# Mutations in a minibinder against a DUF309 domain-containing protein

The target is a DUF309 domain-containing protein from an Acidobacteriota bacterium.

Target sequence: MARATSAVAGARRISLPRCVRPCGAEHERVTKPDFATYFLEGIHNFNSRKFWEAHESWETLWLEAESDLEQFLQGLIQIAAAYHHVQRGTYRGAPRLFAAGLKRLEAFPLVHCGLDRTKVDAAARRHAEWLKSAPKEPLAAGEYPKLHVPDEAAVAPTRLQW

Starting binder: MTLEEIVREGRRLMAEAKRPGSPASAEVIRRLLDLAEELLRLLRRMERSGRASDRELDQAYGVADEMNMTGMEARKARYRYLRALAARGAR

The two are predicted to dock like this:
């Protein structure tokens, strides 16, 4: 997913080899990141068409997530990664990500964790179809969908379970 | 590396990363994810040069996606393992 989408780790920062980072950093993270902080940060980045940054924010949560929350976050991450490819013009990388993300998100209501993805779900389906025409022109900036930004209180049920 | 060599090494690393039991080492994960990036760079060059069919490109992009997914899942498994060890030591 994310790395084919440049999401992972370096998508993660291609300029920084992972083996240079201390392995000990993995040992030091005992507490979970704040859910609402990273969830909302991902939404704001997505809405600013900072799709790589959006997936990085949600990936931080995904590393700690289990069960349905893990699957939901992965779906969001895949949609962000697909739009990253669209934005960069590397269109051949996007169709599988759209398909996988949409299929994963189908297991959840359109409003989930306080996030209403209705417009993004519809746009992603249109853009996945548009890619089948092998388009040569870029997607116009105004055609990228935006997520409705939930109030922090609206994500409280997930935070209580986190 | 050639396309064939990258794909073969990628499949070997994916098999190693999926071995049941202990999580994959940081080195296996790093190598797998780095190799996936190398494959993507090669595919972009091949696509620009017109030297590969659409079918070949689609199949190879699929392998790159699989390598990235496997590497990320292995990293998550390793992260959870190390976190569990830290929690035991902190009891």
């Amino acid at each position: 997913m994310a790395r084919a989408t440049s999401a992972v780790a370096g998508a993660r920062r291609i300029s920084l080899p992972r083996c240079v980072r201390p392995c000990g950093a993995e040992h030091e993270r005992v507490t979970k990141p704040d859910f609402a902080t990273y969830f909302l940060e991902g939404i704001h980045n997505f809405n600013s068409r900072k799709f790589w940054e959006a997936h990085e924010s949600w990936e931080t949560l995904w590393l700690e997530a289990e069960s349905d929350l893990e699957q939901f976050l992965q779906g969001l991450i895949q949609i962000a990664a697909a739009y990253h490819h669209v934005q960069r013009g590397t269109y051949r990388g996007a169709p599988r990500l759209f398909a996988a993300g949409l299929k994963r998100l189908e297991a959840f209501p359109l409003v989930h964790c306080g996030l209403d993805r209705t417009k993004v779900d519809a746009a992603a389906r249109r853009h996945a179809e548009w890619l089948k025409s092998a388009p040569k022109e870029p997607l116009a900036a105004g055609e990228y969908p935006k997520l409705h930004v939930p109030d922090e209180a609206a994500v409280a049920p997930t935070r209580l379970q986190w | 590396m050639t396309l064939e060599e990258i794909v073969r090494e990628g499949r070997r690393l994916m098999a190693e990363a999926k071995r049941p039991g202990s999580p994959a080492s940081a080195e296996v994960i790093r190598r797998l994810l780095d190799l996936a990036e190398e494959l993507l760079r090669l595919l972009r060059r091949m696509e620009r040069s017109g030297r590969a069919s659409d079918r070949e490109l689609d199949q190879a992009y699929g392998v790159a996606d699989e390598m990235n997914m496997t590497g990320m899942e292995a990293r998550k498994a390793r992260y959870r393992y190390l976190r569990a060890l830290a929690a035991r030591g902190a009891r």

All structures here are computed, and every effect on binding is a prediction drawn from them rather than a measurement.

## L33F and M69Q

The binder's Leu33, on helix 2, has no steady target contact, while Met69, on helix 3, rests against the target's Met1. Per the model, L33F with M69Q probably boosts affinity, and both are carried forward. The binder repositions and Gln69 hydrogen-bonds to target Gln74, while Phe33 finds no steady partner. The polar contact may help, but neither mutation is tested alone.

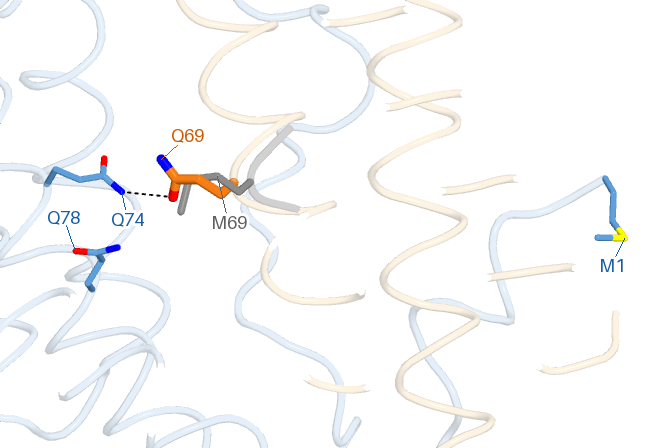
M69Q with target Met1, Gln74 and Gln78, showing the old side chain in gray, the new in orange and target residues in blue. Dashes in these pictures mark polar contacts in a single prediction; the discussion ignores those that don't recur across predictions.

## A64F and N68F

On binder helix 3, Ala64 has no lasting contact and Asn68 lies against target Leu16. With A64F and N68F, engagement with the target likely fades sharply, so both are dropped. Phe64 grazes target His85 and Phe68 meets Trp52 and His55, but the binder moves and the Gln69 hydrogen bond disappears. The two rings may be too bulky for the earlier arrangement.

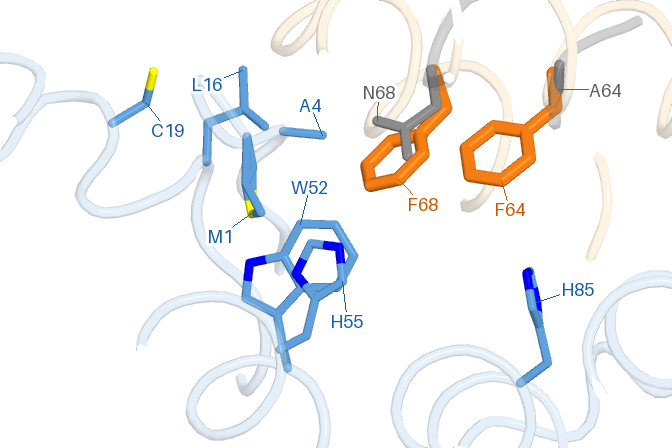
A64F and N68F with target residues including Leu16, Trp52, His55 and His85.

## K76A

Lys76, on binder helix 3, hydrogen-bonds to the backbone of target Trp62 and Ala65, packs against Trp62, Leu63 and Glu70, and forms a salt bridge with Glu70. There is reason to expect that K76A makes binding far weaker, and lysine stays. The variant has no reliably modelled placement. Alanine lacks both the long chain and the charged tip, which suggests that lysine anchors this region.

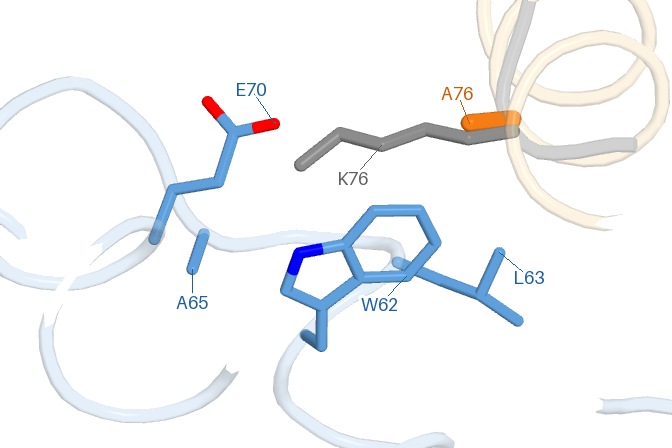
K76A with target Trp62, Leu63, Ala65 and Glu70.

## Y61W

The binder's Tyr61, on helix 3, sits against target Arg92 and Gly93. Y61W is predicted to make the binder bind better, and it joins the best design so far. Trp61 keeps those contacts and also reaches His85 and Thr90, so its larger ring probably covers this patch more fully. Elsewhere, binder Phe33 and Glu37 gain contacts with target Arg13, and Glu37 with Ile14.

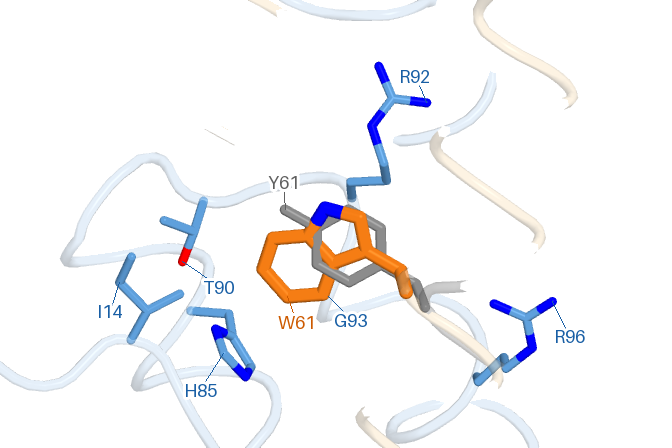
Y61W with target residues including His85, Thr90, Arg92 and Gly93.

## N68V

The binder's Asn68 now only brushes target Ser15 and Leu16. The binder bearing N68V underperforms the best design so far in predicted binding, and asparagine is retained. Val68 has no steady partner, and the new contacts with target Arg13 and Ile14 vanish. As with phenylalanine, a hydrophobic replacement may suit this position poorly, though asparagine's faint contacts do not explain why.

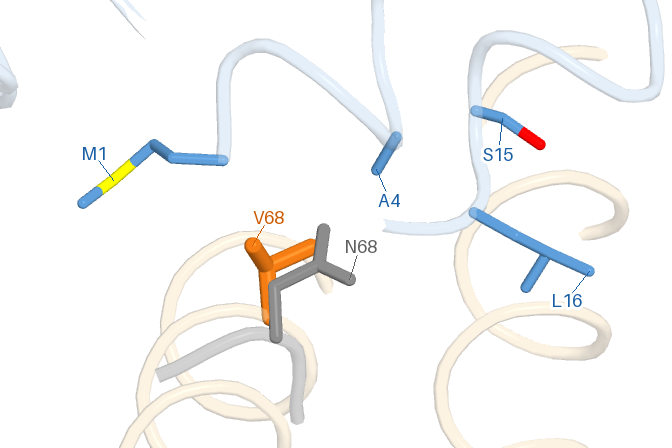
N68V with target Met1, Ala4, Ser15 and Leu16.

## G62Y

Gly62, on binder helix 3, makes only glancing contact with target Arg96. Per the model, G62Y probably lowers affinity greatly, and it is discarded. Tyr62 packs against Arg96, but the binder shifts and loses hydrogen bonds to target Arg13, Ile14 and Ser15. There is probably too little room for a large ring.

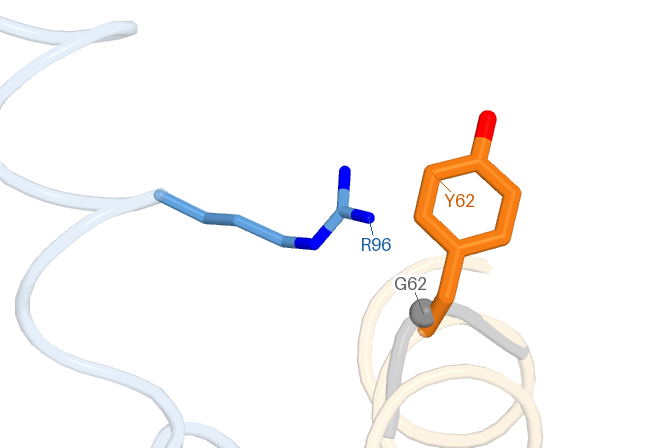
G62Y with target Arg96.

## L40K and L57E

The binder's Leu40, on helix 2, contacts target Ile14 and Ser15, and Leu57, on helix 3, lies against Arg92. With L40K and L57E, engagement likely falls steeply, and neither is kept. In the altered placement, Lys40 just reaches target His85 and Glu57 forms no salt bridge, merely skimming Arg92. Lost nonpolar packing on that arginine could be responsible, as could the added positive charge at position 40.

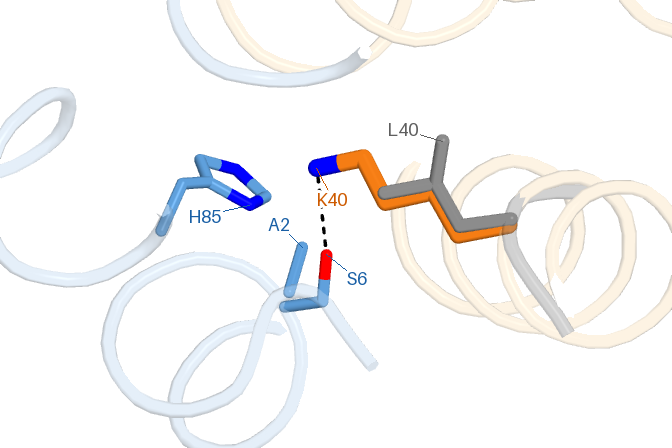
L40K with target Ala2, Ser6 and His85, the old binder being laid onto the new pose.

## D58E and K76V

On binder helix 3, Asp58 packs and forms a salt bridge with target Arg92, and has a backbone hydrogen bond with Arg96. Lys76 holds its site at target Trp62, Leu63, Ala65 and Glu70. There is reason to expect that D58E with K76V makes binding much weaker, so both are set aside. Again, no dependable placement emerges. Like alanine, valine is short and uncharged, so losing lysine may suffice to explain this, leaving the effect of D58E unknown.

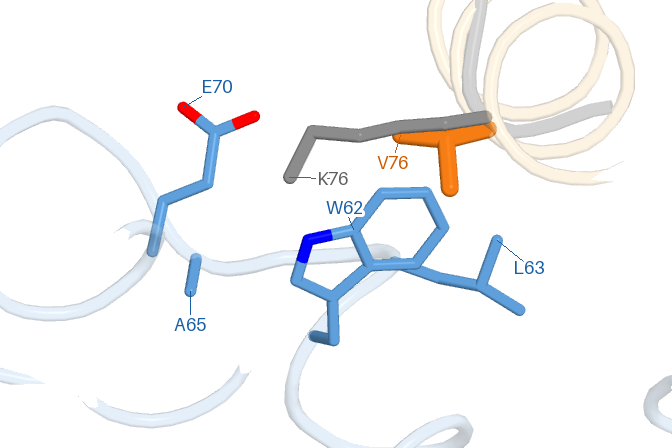
K76V with target Trp62, Leu63, Ala65 and Glu70, the variant being laid onto the earlier design's pose.

## L40E and R44V

On binder helix 2, Leu40 contacts target Ile14 and Ser15, while Arg44 rests on Thr90, close to the like-charged Arg88. L40E with R44V is predicted to make the binder bind better, and both are carried forward. Glu40 only grazes target His85, and Val44 only grazes Thr90. Binder Glu47 gains packing against target Arg92 as Asp58 loses it. Reduced repulsion from this arginine-rich surface is a plausible cause, though the credit cannot be divided between the mutations.

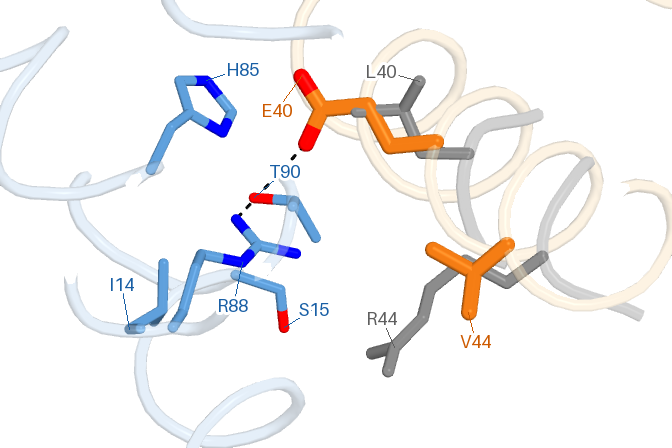
L40E and R44V with target Ile14, Ser15, His85, Arg88 and Thr90.

## R78L and R80K

On binder helix 3, Arg78 has no steady partner, whereas Arg80 packs and forms a salt bridge with Glu66 in a target loop. The binder bearing R78L and R80K performs like the best design so far in the prediction, and does not replace it. The binder shifts, Leu78 makes no lasting contact, and Lys80 lightly touches target Leu63 and Glu66. The salt bridge appears dispensable.

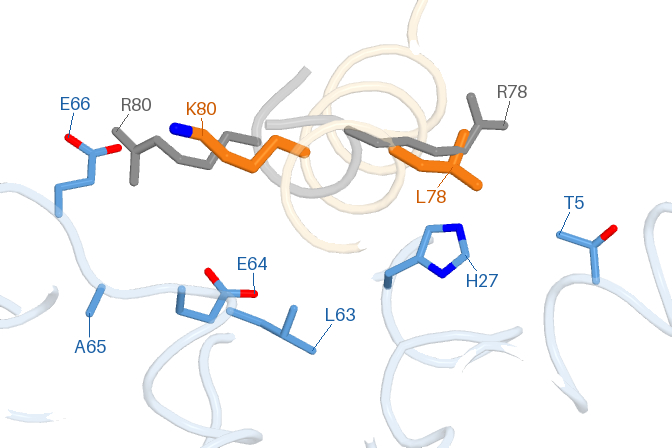
R78L and R80K with target residues including Leu63, Glu64, Ala65 and Glu66.

## F33E and W61Y

The binder's Phe33 now lies against target Arg18, and Trp61 covers His85, Thr90, Arg92 and Gly93. Per the model, F33E with W61Y probably lowers affinity substantially, and both are rejected. The binder moves, Glu33 finds no steady partner, and Tyr61 keeps only Arg92 and Gly93. Reversing Y61W probably accounts for part of the loss, and removing the ring beside Arg18 may add to it.

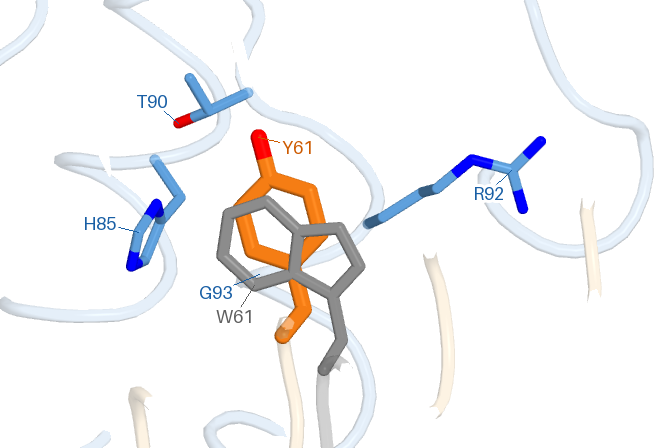
W61Y with target His85, Thr90, Arg92 and Gly93.

## R75F and Y79Q

On binder helix 3, Arg75 forms a salt bridge with target Glu59, while Tyr79 packs against Leu63 and Glu64 and hydrogen-bonds to the latter. With R75F and Y79Q, engagement likely fades markedly, so neither is adopted. The binder settles differently, with Phe75 against target Pro22 and Leu63 and Gln79 just brushing His27. The new packing apparently cannot replace the lost interactions with the two glutamates.

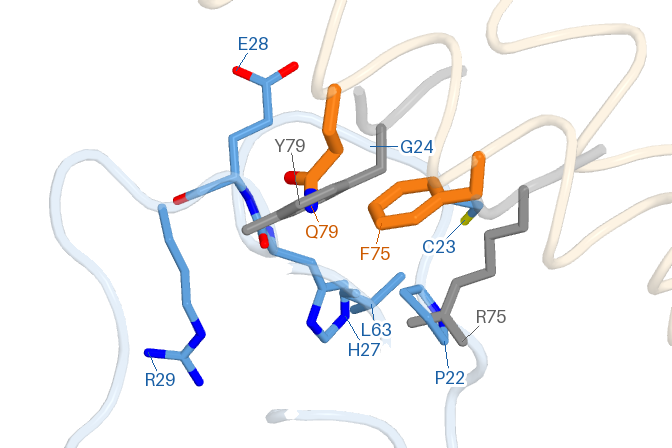
R75F and Y79Q with target residues including Pro22, His27 and Leu63.

## R80L

The binder's Arg80 lies against target Glu66 and pairs with its charge. There is reason to expect that R80L leaves binding about as strong as before, and the best design so far stands. Leu80 makes only slight contact with target Leu63. Along with the lysine variant, this suggests that the Glu66 salt bridge contributes little.

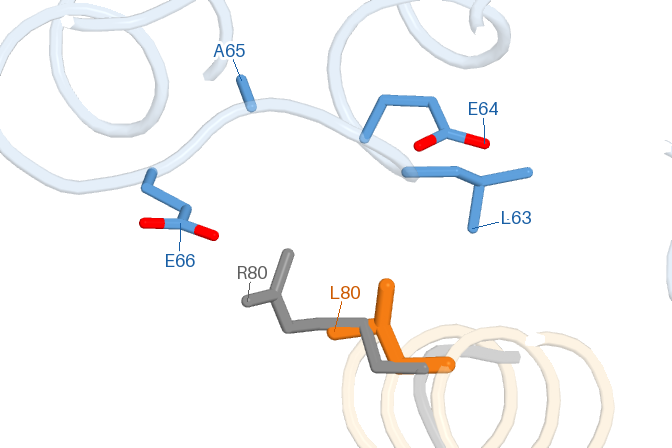
R80L with target Leu63, Glu64, Ala65 and Glu66.

## E47R and M72Q

The binder's Glu47, on helix 2, packs and forms a salt bridge with target Arg92, and Met72, on helix 3, rests on Trp62. E47R with M72Q is predicted to make the binder bind far worse, and both are dropped. Gln72 still meets Trp62, but Arg47 has no steady contact. The binder shifts, gaining contacts with target Arg96, while its Asp54, Leu57 and Asp58 lose their interactions with Arg92. The charge reversal probably disrupts this cluster, although M72Q may contribute.

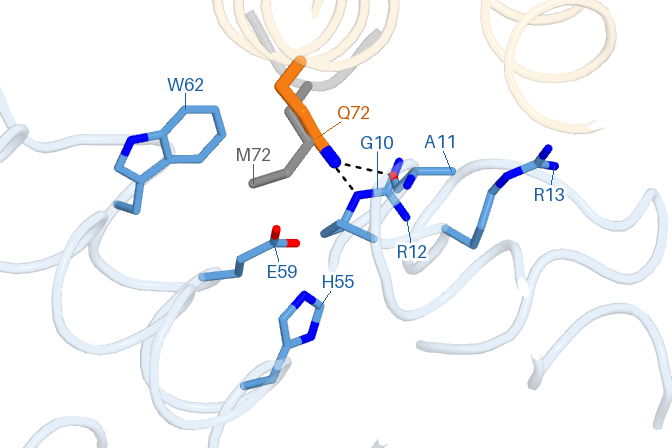
M72Q with target residues including His55, Glu59 and Trp62.

## R75L

The binder's Arg75 pairs with the charge of target Glu59. The binder bearing R75L underperforms the best design so far in modelled binding, and arginine remains. Leu75 packs against target Leu63, and binder Arg80 also loses contact with Glu66. Both leucine and phenylalanine trade the Glu59 salt bridge for nonpolar contact, which suggests that charge matters here.

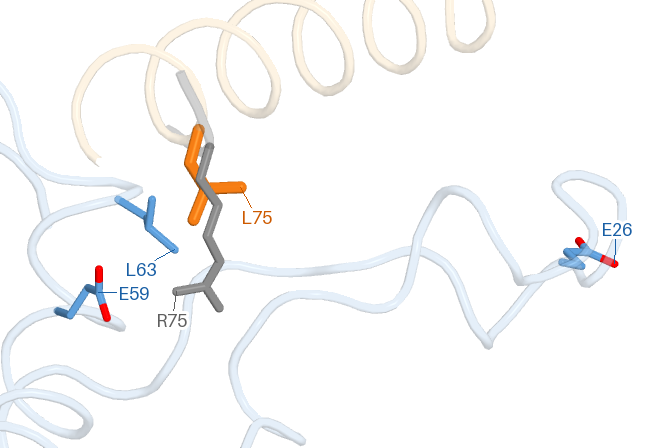
R75L with target Glu26, Glu59 and Leu63.

## What the target wants from a binder

The best design overall carries L33F, L40E, R44V, Y61W and M69Q. It is predicted to bind far better than the starting binder, with a confidently modelled interface.

Final binder: MTLEEIVREGRRLMAEAKRPGSPASAEVIRRLFDLAEELERLLVRMERSGRASDRELDQAWGVADEMNQTGMEARKARYRYLRALAARGAR

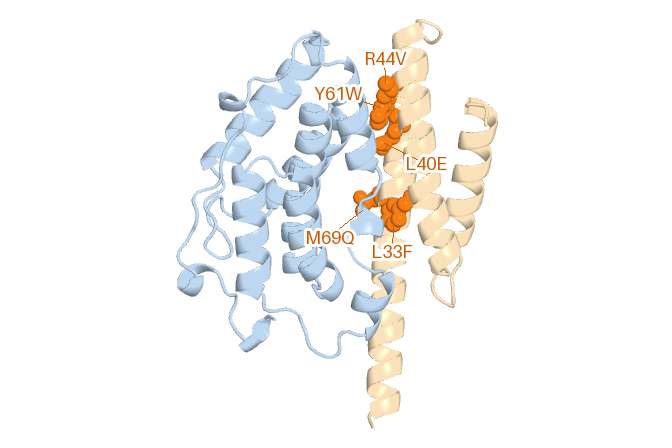
The final complex, with the target in pale blue, the binder in pale orange and side chains that differ from the start as orange spheres.

The predictions favor complementing two oppositely charged target regions. Around target Arg92, they favor acidic binder residues at 47, 54 and 58, leucine at 57, and tryptophan at 61 to reach His85 and Thr90. Nearby, Glu40 and Val44 are favored as a pair. Binder Phe33 and Asp34 meet target Arg18, though their separate contributions are untested.

Along the acidic stretch from target Glu59 to Glu70, the predictions favor binder Lys76 above all, with its reach, charge and backbone hydrogen bonds, and Arg75 opposite Glu59. Binder Tyr79 and Arg83 engage target Glu64, and Met72 covers Trp62, although none is tested alone. Position 80 tolerates lysine or leucine, and 78 appears permissive.

The predictions disfavor short, uncharged side chains at binder position 76, bulk at 62, and hydrophobic replacements at 68 and 75. Positive charge facing target Arg88 or Arg92 also appears best avoided. Added aromatic contact is favored where it extends the existing fit, as at 61, and disfavored in the designs where it comes with a displaced binder and lost polar interactions, as at 62 and 68.